# A nanobody against a bacterial HTH arsR-type domain-containing protein

Target sequence: MIDKLFGSKNAGHILLYLYHYGEAHPRGIAKGLGISLSSVQNQLGRFEDTGVVVSKLIGNVRIYFFNGKFPITKHLLEILKIIHSSMSNEDKEELFRERLRPRRPGKPVIGRGQDD

Starting nanobody, numbered sequentially along the chain: QVQLQESGGGLVQPGGSLRLSCAASGLTYEILAMGWFRQAPGKEREFVAMISYVTNKTDYADSVKGRFTISRDNGKNTVYLQMDSLKPEDTAVYYCAASSLFLLSLFPEDMVDSWGQGTQVTVSS

Structure prediction before any mutation:
Amino acid sequence: MIDKLFGSKNAGHILLYLYHYGEAHPRGIAKGLGISLSSVQNQLGRFEDTGVVVSKLIGNVRIYFFNGKFPITKHLLEILKIIHSSMSNEDKEELFRERLRPRRPGKPVIGRGQDD
Amino acid sequence: QVQLQESGGGLVQPGGSLRLSCAASGLTYEILAMGWFRQAPGKEREFVAMISYVTNKTDYADSVKGRFTISRDNGKNTVYLQMDSLKPEDTAVYYCAASSLFLLSLFPEDMVDSWGQGTQVTVSS
């Protein structure tokens, strides 16, 4: 997957998680990917050092975003879009474990097959 | 500097419709989201609607869901707000907003990089 392309442990999955949800706090990423909080924070710090992501304090929670002020970001987002759109629903459910439950009890899961 | 130019405001009767436009120029950053906020007299500015330029996903304040529709031109940095079934409580100055951040949820005010000057919408009999 994308981690092999970037050659860094969890780097690709963190980027893909952030793309899938749009924005995220480190604890949510760690829980969703099943990796340590310190690993997530270290990797987000590296992404922020490059400018590809930026963090903002919203309330008492630090949230990370892809940053369009960095010229490379738009190109990275196009790569992530291609990778994300090529994933099966089974692959998305496996990678983004928080989404295994139905969105609403007793209702169809909207976009289960094609929600992009 | 990114400059946002709103148009389409005015006076309308209750139940009427207006379509606001906002055109962006002077792009010094990649716009990844655009939206609309409004400020009624004596109130704080509040979120109305947003659209992601990455995914085209939209989001709305609860008070306007089902009545307002945000859209954009493909290939241009122009967004529209179609406002239907207007009520007196929709009276406000409407501000276009742009962000360099990839957003999928409600558009917090402190995530806005560029603001328009505002256009007045007045709903009265």

Every structure and binding outcome described here is computed rather than measured.

## Trial 1

The binder's CDR3 takes threonine in place of Ser100 and histidine in place of Ser105. Ser100 meets target Gly68 and Lys69 and shares a backbone hydrogen bond with Gly68; Ser105 has no steady partner. The predicted effect on binding is favorable, and both mutations enter the running best.

Thr100 keeps the hydrogen bond and the Lys69 contact, His105 grazes target Tyr21, and binder Glu30 loses its backbone bond to Gly68. These contacts do not explain the gain, though branched threonine may stiffen the loop.

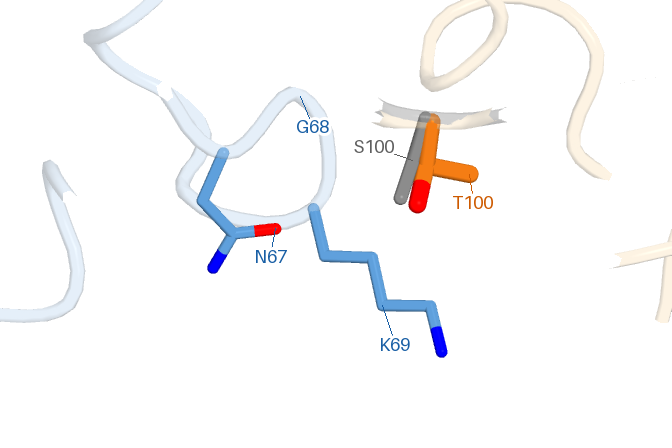
Threonine (orange) in place of Ser100 (gray), beside target Asn67, Gly68 and Lys69 (blue). Dashes in these pictures mark polar contacts in a single prediction; the discussion ignores those that don't recur across predictions.

## Trial 2

Phenylalanine goes in place of CDR1's Tyr29, whose backbone hydrogen-bonds to target Lys74, and proline in place of CDR3's Leu103, which rests on target Phe65. The pair is predicted to leave a much weaker binder.

The variant cannot be placed reliably. Proline restricts the backbone and may distort CDR3, though the lost tyrosine hydroxyl could also matter.

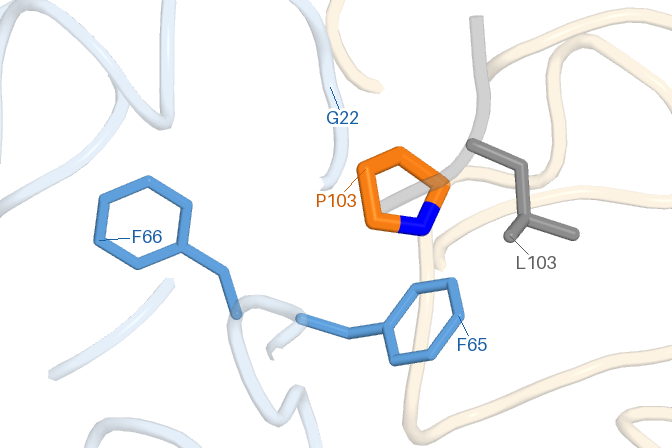
Proline in place of Leu103, overlaid on the earlier pose, with target Gly22, Phe65 and Phe66.

## Trial 3

The binder receives tyrosine in place of Phe102 and arginine in place of His105, which grazes target Tyr21. Phe102, in CDR3, nestles among target Tyr19, Gly22, Phe66 and Leu77, bonding backbone to backbone with Phe66. The prediction is a large impairment.

No dependable pose emerges. A hydroxyl may be costly to bury in this largely hydrophobic site, but the arginine could equally be responsible.

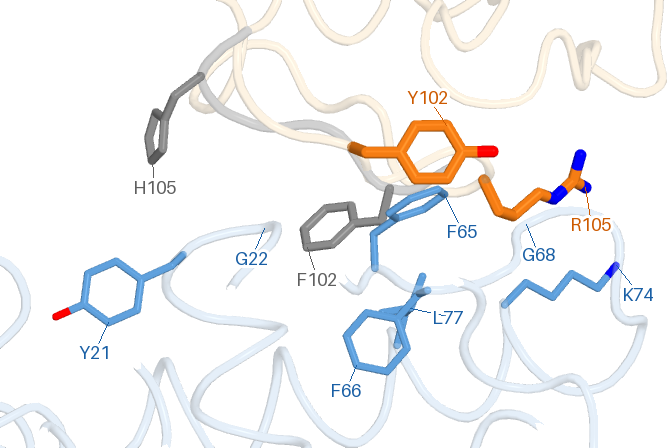
Tyrosine in place of Phe102 and arginine in place of His105, near target Tyr21, Phe66 and Leu77.

## Trial 4

Phenylalanine stands in place of both Leu104 and Leu106 in CDR3. The first leucine lies against target Tyr21 and Gly22; the second skims target Glu23. The computed effect on binding is strongly unfavorable.

The binding mode becomes uncertain, perhaps because two rigid rings fit less easily than leucines beside this target loop.

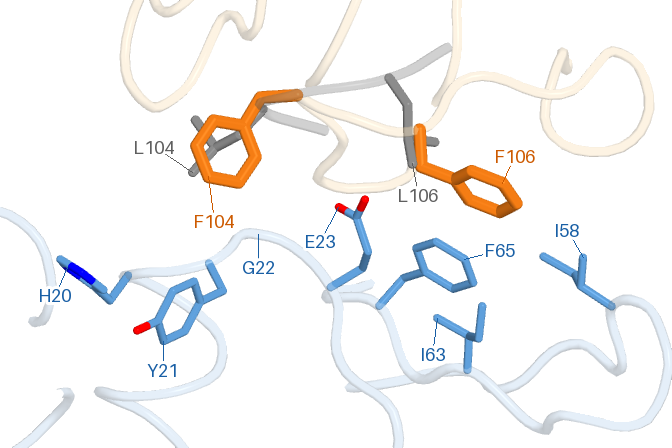
Phenylalanine in place of Leu104 and Leu106, near target Tyr21, Gly22 and Glu23.

## Trial 5

The same binder leucines change, with tyrosine in place of Leu104 and glutamate in place of Leu106. Relative to the running best, the modelled association weakens greatly.

Tyr104 keeps the leucine's partners, reaches target Gln114 and hydrogen-bonds to the backbone of target Tyr19, while Glu106 finds no steady partner. Repulsion from target Glu23, or the ring's bulk, may outweigh the added contacts.

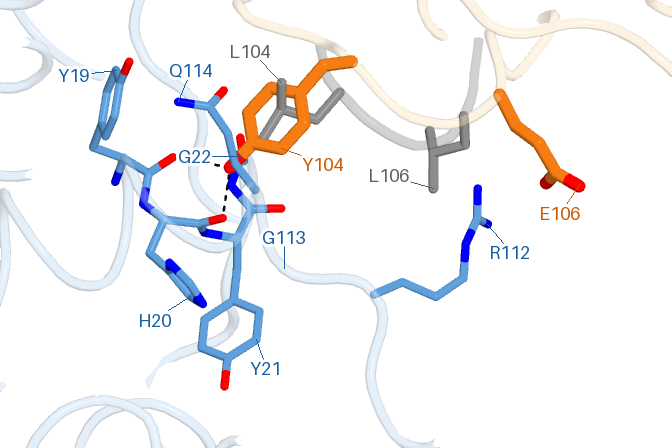
Tyrosine in place of Leu104 and glutamate in place of Leu106, near target Tyr19, Tyr21 and Gln114.

## Trial 6

Valine goes in place of CDR1's Leu32, which touches target Gly68, Lys74 and Leu77, and serine in place of CDR2's Asp59, which has no steady target contact. The predicted call is strongly unfavorable.

The complex is too uncertain to interpret. Shorter valine may fail to span the gap between the target's loop and helix, although Asp59 could matter indirectly.

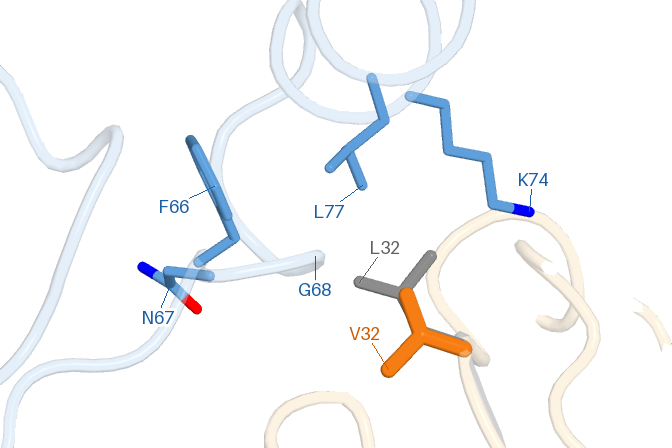
Valine in place of Leu32, overlaid on the earlier pose, with target Gly68, Lys74 and Leu77.

## Trial 7

The binder takes valine in place of Tyr29, backbone-bonded to target Lys74, and leucine in place of Phe102, beside target Phe66 and Leu77. The result is expected to be a much weaker binder.

No trustworthy placement is found. Both mutations remove rings, and leucine may underfill the site around position 102.

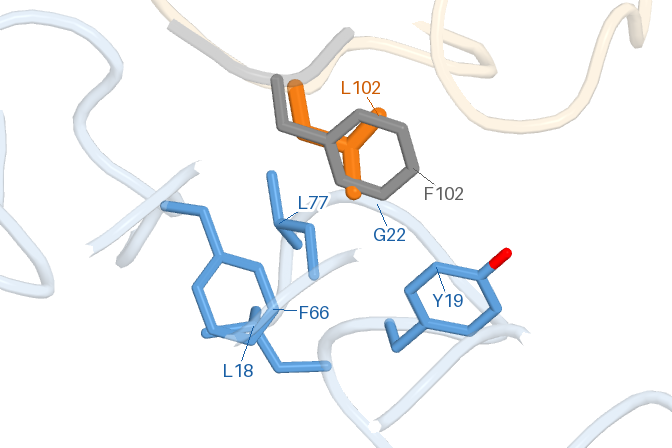
Leucine in place of Phe102, with target Tyr19, Gly22, Phe66 and Leu77.

## Trial 8

This trial puts isoleucine in place of Leu32 and tryptophan in place of Phe102, binder residues that both touch target Leu77. A severe impairment is predicted.

The pose is unresolved. Both replacements are hydrophobic, so shape is a plausible cause: isoleucine branches earlier, and tryptophan needs more room.

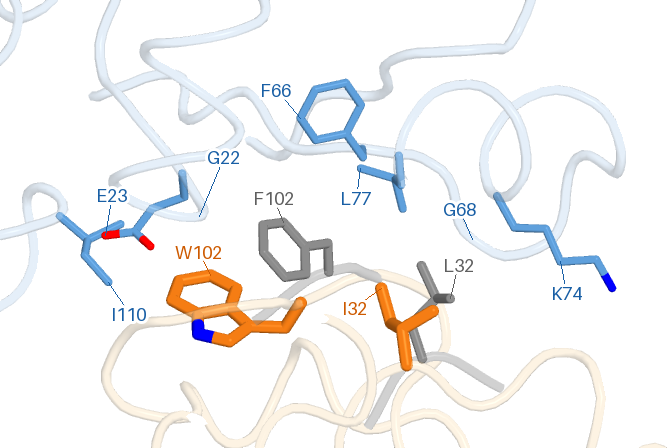
Tryptophan in place of Phe102 and isoleucine in place of Leu32, near target Phe66, Gly68 and Leu77.

## Trial 9

The same binder neighbors of target Leu77 change, with glutamine in place of Leu32 and tyrosine in place of Phe102. The modelled effect on binding is markedly unfavorable.

Again the arrangement is uncertain. Both mutations bring polar groups to a nonpolar patch, where they may shed water without adequate compensation.

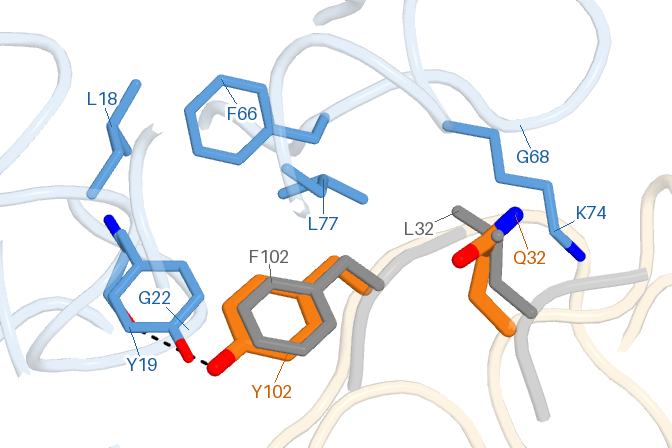
Tyrosine in place of Phe102 and glutamine in place of Leu32, near target Phe66, Lys74 and Leu77.

## Trial 10

The binder gains isoleucine in place of Val54 in CDR2 and leucine in place of Met111 in CDR3. Val54 touches target Leu77 and hydrogen-bonds through its backbone to Lys81; Met111 covers target Lys56, Ile58 and Phe65. The predicted association strengthens greatly, and both mutations join the running best.

Ile54 keeps the bond and extends its packing to Glu78 and Lys81, while Leu111 gives up Ile58. Isoleucine's extra carbon may cover the helix better, and leucine is less flexible than methionine, but their contributions cannot be separated.

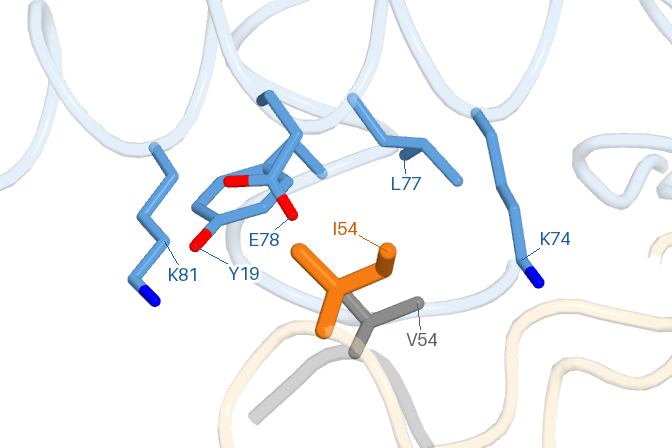
Isoleucine in place of binder Val54, with target Leu77, Glu78 and Lys81.

## Trial 11

CDR3 carries tyrosine in place of Phe102, beside target Tyr19 and Phe66, and valine in place of Leu104, against target Tyr21 and Gly22. The computed call is unfavorable.

Both residues keep their partners, and Tyr102 adds a hydrogen bond to the backbone of Tyr19. Tyrosine can therefore fit in this background, but the bond may not repay burying its hydroxyl, or valine may cover less surface.

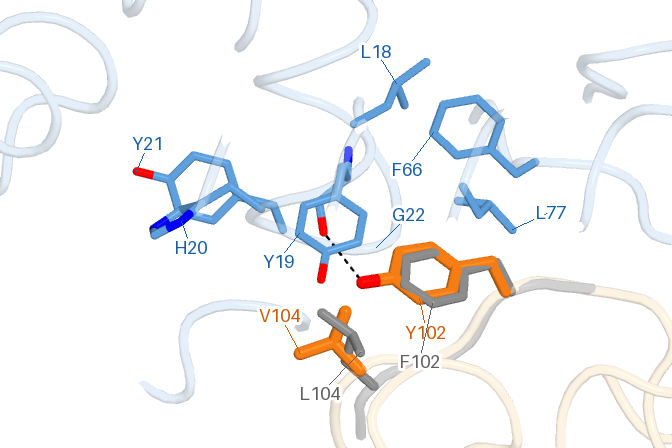
Tyrosine in place of Phe102 and valine in place of Leu104, near target Tyr19, Tyr21 and Phe66.

## Trial 12

The binder has valine in place of Tyr29, backbone-bonded to target Lys74, and glycine in place of Ile54, which covers target Leu77, Glu78 and Lys81. This leaves a far weaker predicted binder.

Val29 trades its bond for contact with target Lys69, and binder Glu30 picks up target Gly68. Gly54 only brushes target Tyr19 and Lys81 and loses its hydrogen bond, so poorer coverage of the helix probably contributes.

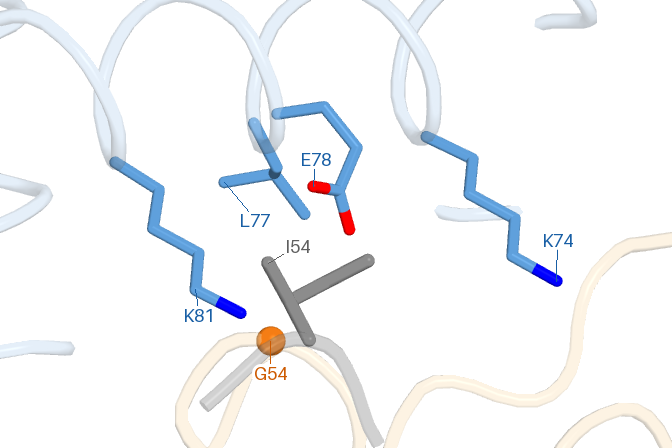
Glycine in place of Ile54, with target Leu77, Glu78 and Lys81.

## Trial 13

Glutamine goes in place of the binder's Ile54, on the helix bearing target Lys81, and phenylalanine in place of Leu103, on target Phe65. The prediction is a major impairment.

Phe103 still meets Phe65, but Gln54 retains only Leu77 and loses the Lys81 bond. Length alone seems insufficient here; a branched hydrocarbon may better suit the nonpolar stems of the helix's charged residues.

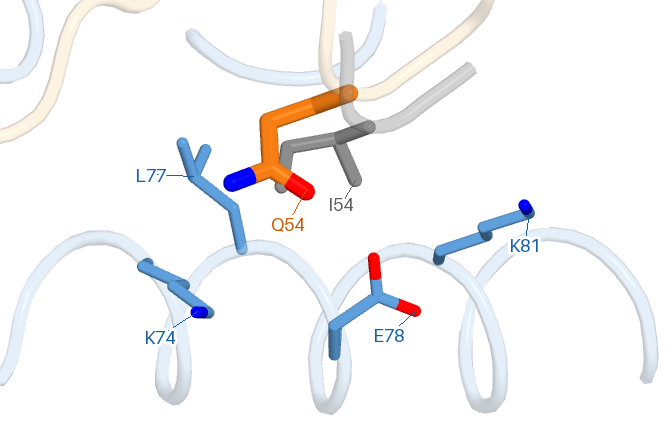
Glutamine in place of Ile54, with target Leu77, Glu78 and Lys81.

## Trial 14

The binder takes leucine in place of CDR1's Ile31, which skims target Lys74, and phenylalanine in place of CDR3's Leu101, which rests on target Lys56 and Phe65. The expected effect on binding is strongly unfavorable.

Leu31 has no steady partner, while Phe101 keeps both contacts and adds the target's Val54. The contacts do not explain so large a loss.

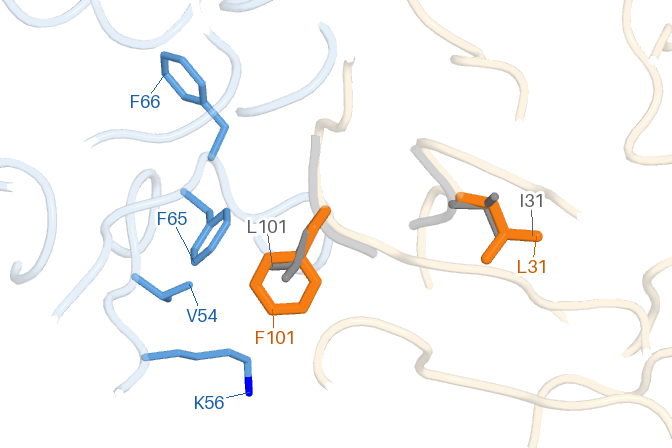
Phenylalanine in place of Leu101 and leucine in place of Ile31, with target Val54, Lys56 and Phe65.

## Trial 15

CDR3 receives asparagine in place of Leu106 and arginine in place of Pro108, neither of which now touches the target steadily. Relative to the running best, the predicted association strengthens, and both mutations are kept.

Asn106 grazes target Glu23, and Arg108 grazes target Ile58. Such light contacts explain little; polar side chains may simply suit these peripheral positions.

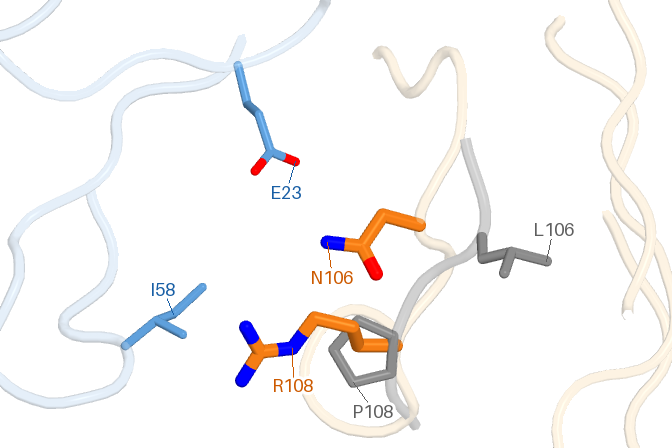
Arginine in place of Pro108 and asparagine in place of Leu106, with target Glu23 and Ile58.

## Trial 16

The binder has leucine in place of Phe102, among target Tyr19, Gly22, Phe66 and Leu77, and tyrosine in place of His105, which grazes target Tyr21. The computed call is strongly unfavorable.

Leu102 keeps its backbone bond but loses Tyr19 and Gly22. Tyr105 hydrogen-bonds to Tyr21's backbone and touches target Ile110. Binder Glu30 regains its bond to target Gly68 and meets Lys74, leaving Lys69 to binder Tyr29. These gains apparently fail to offset an underfilled site at 102.

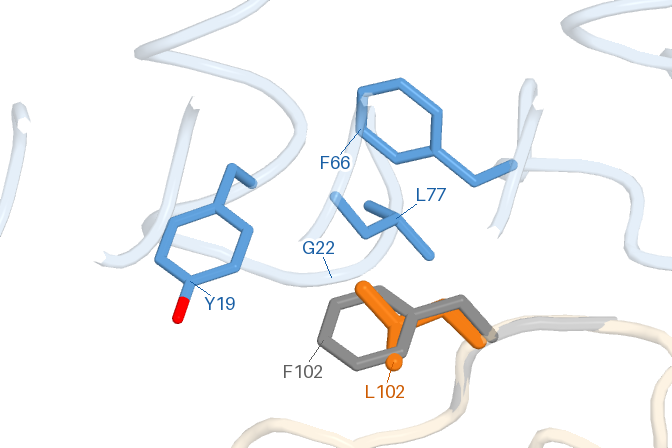
Leucine in place of Phe102, with target Tyr19, Gly22, Phe66 and Leu77.

## What the target asks of a binder

The best design comes from trial 15 and carries Ile54, Thr100, His105, Asn106, Arg108 and Leu111. It is predicted to bind far better than the starting nanobody, with a confidently modelled interface.

Final sequence: QVQLQESGGGLVQPGGSLRLSCAASGLTYEILAMGWFRQAPGKEREFVAMISYITNKTDYADSVKGRFTISRDNGKNTVYLQMDSLKPEDTAVYYCAASTLFLLHNFREDLVDSWGQGTQVTVSS

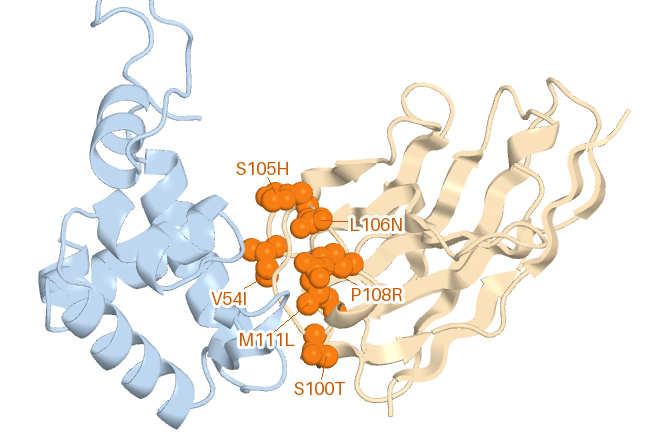
The final complex, with the target pale blue, the binder pale orange and the mutated side chains as orange spheres.

The predictions favor a closely fitted hydrophobic interface, though mutations always came in pairs, so individual preferences are inferred. At its center, binder Phe102 sits among target Tyr19, Gly22, Phe66 and Leu77, and backbone hydrogen bonds join Phe102 and Thr100 to target Phe66 and Gly68.

Around this, the favored binder residues are aliphatic: leucines at 101, 103 and 111 over target Phe65, leucine at 104 against target Tyr21, and leucine at 32 with isoleucine at 54 along the helix bearing target Leu77. Polar residues suit peripheral positions 105, 106 and 108.

The predictions discourage replacing Phe102 or Leu32, putting rings in place of the CDR3 leucines, or using glycine or glutamine at 54, proline at 103 or glutamate at 106. Added contacts and hydrogen bonds do not reliably improve predicted binding when the close-fitting residues are disturbed.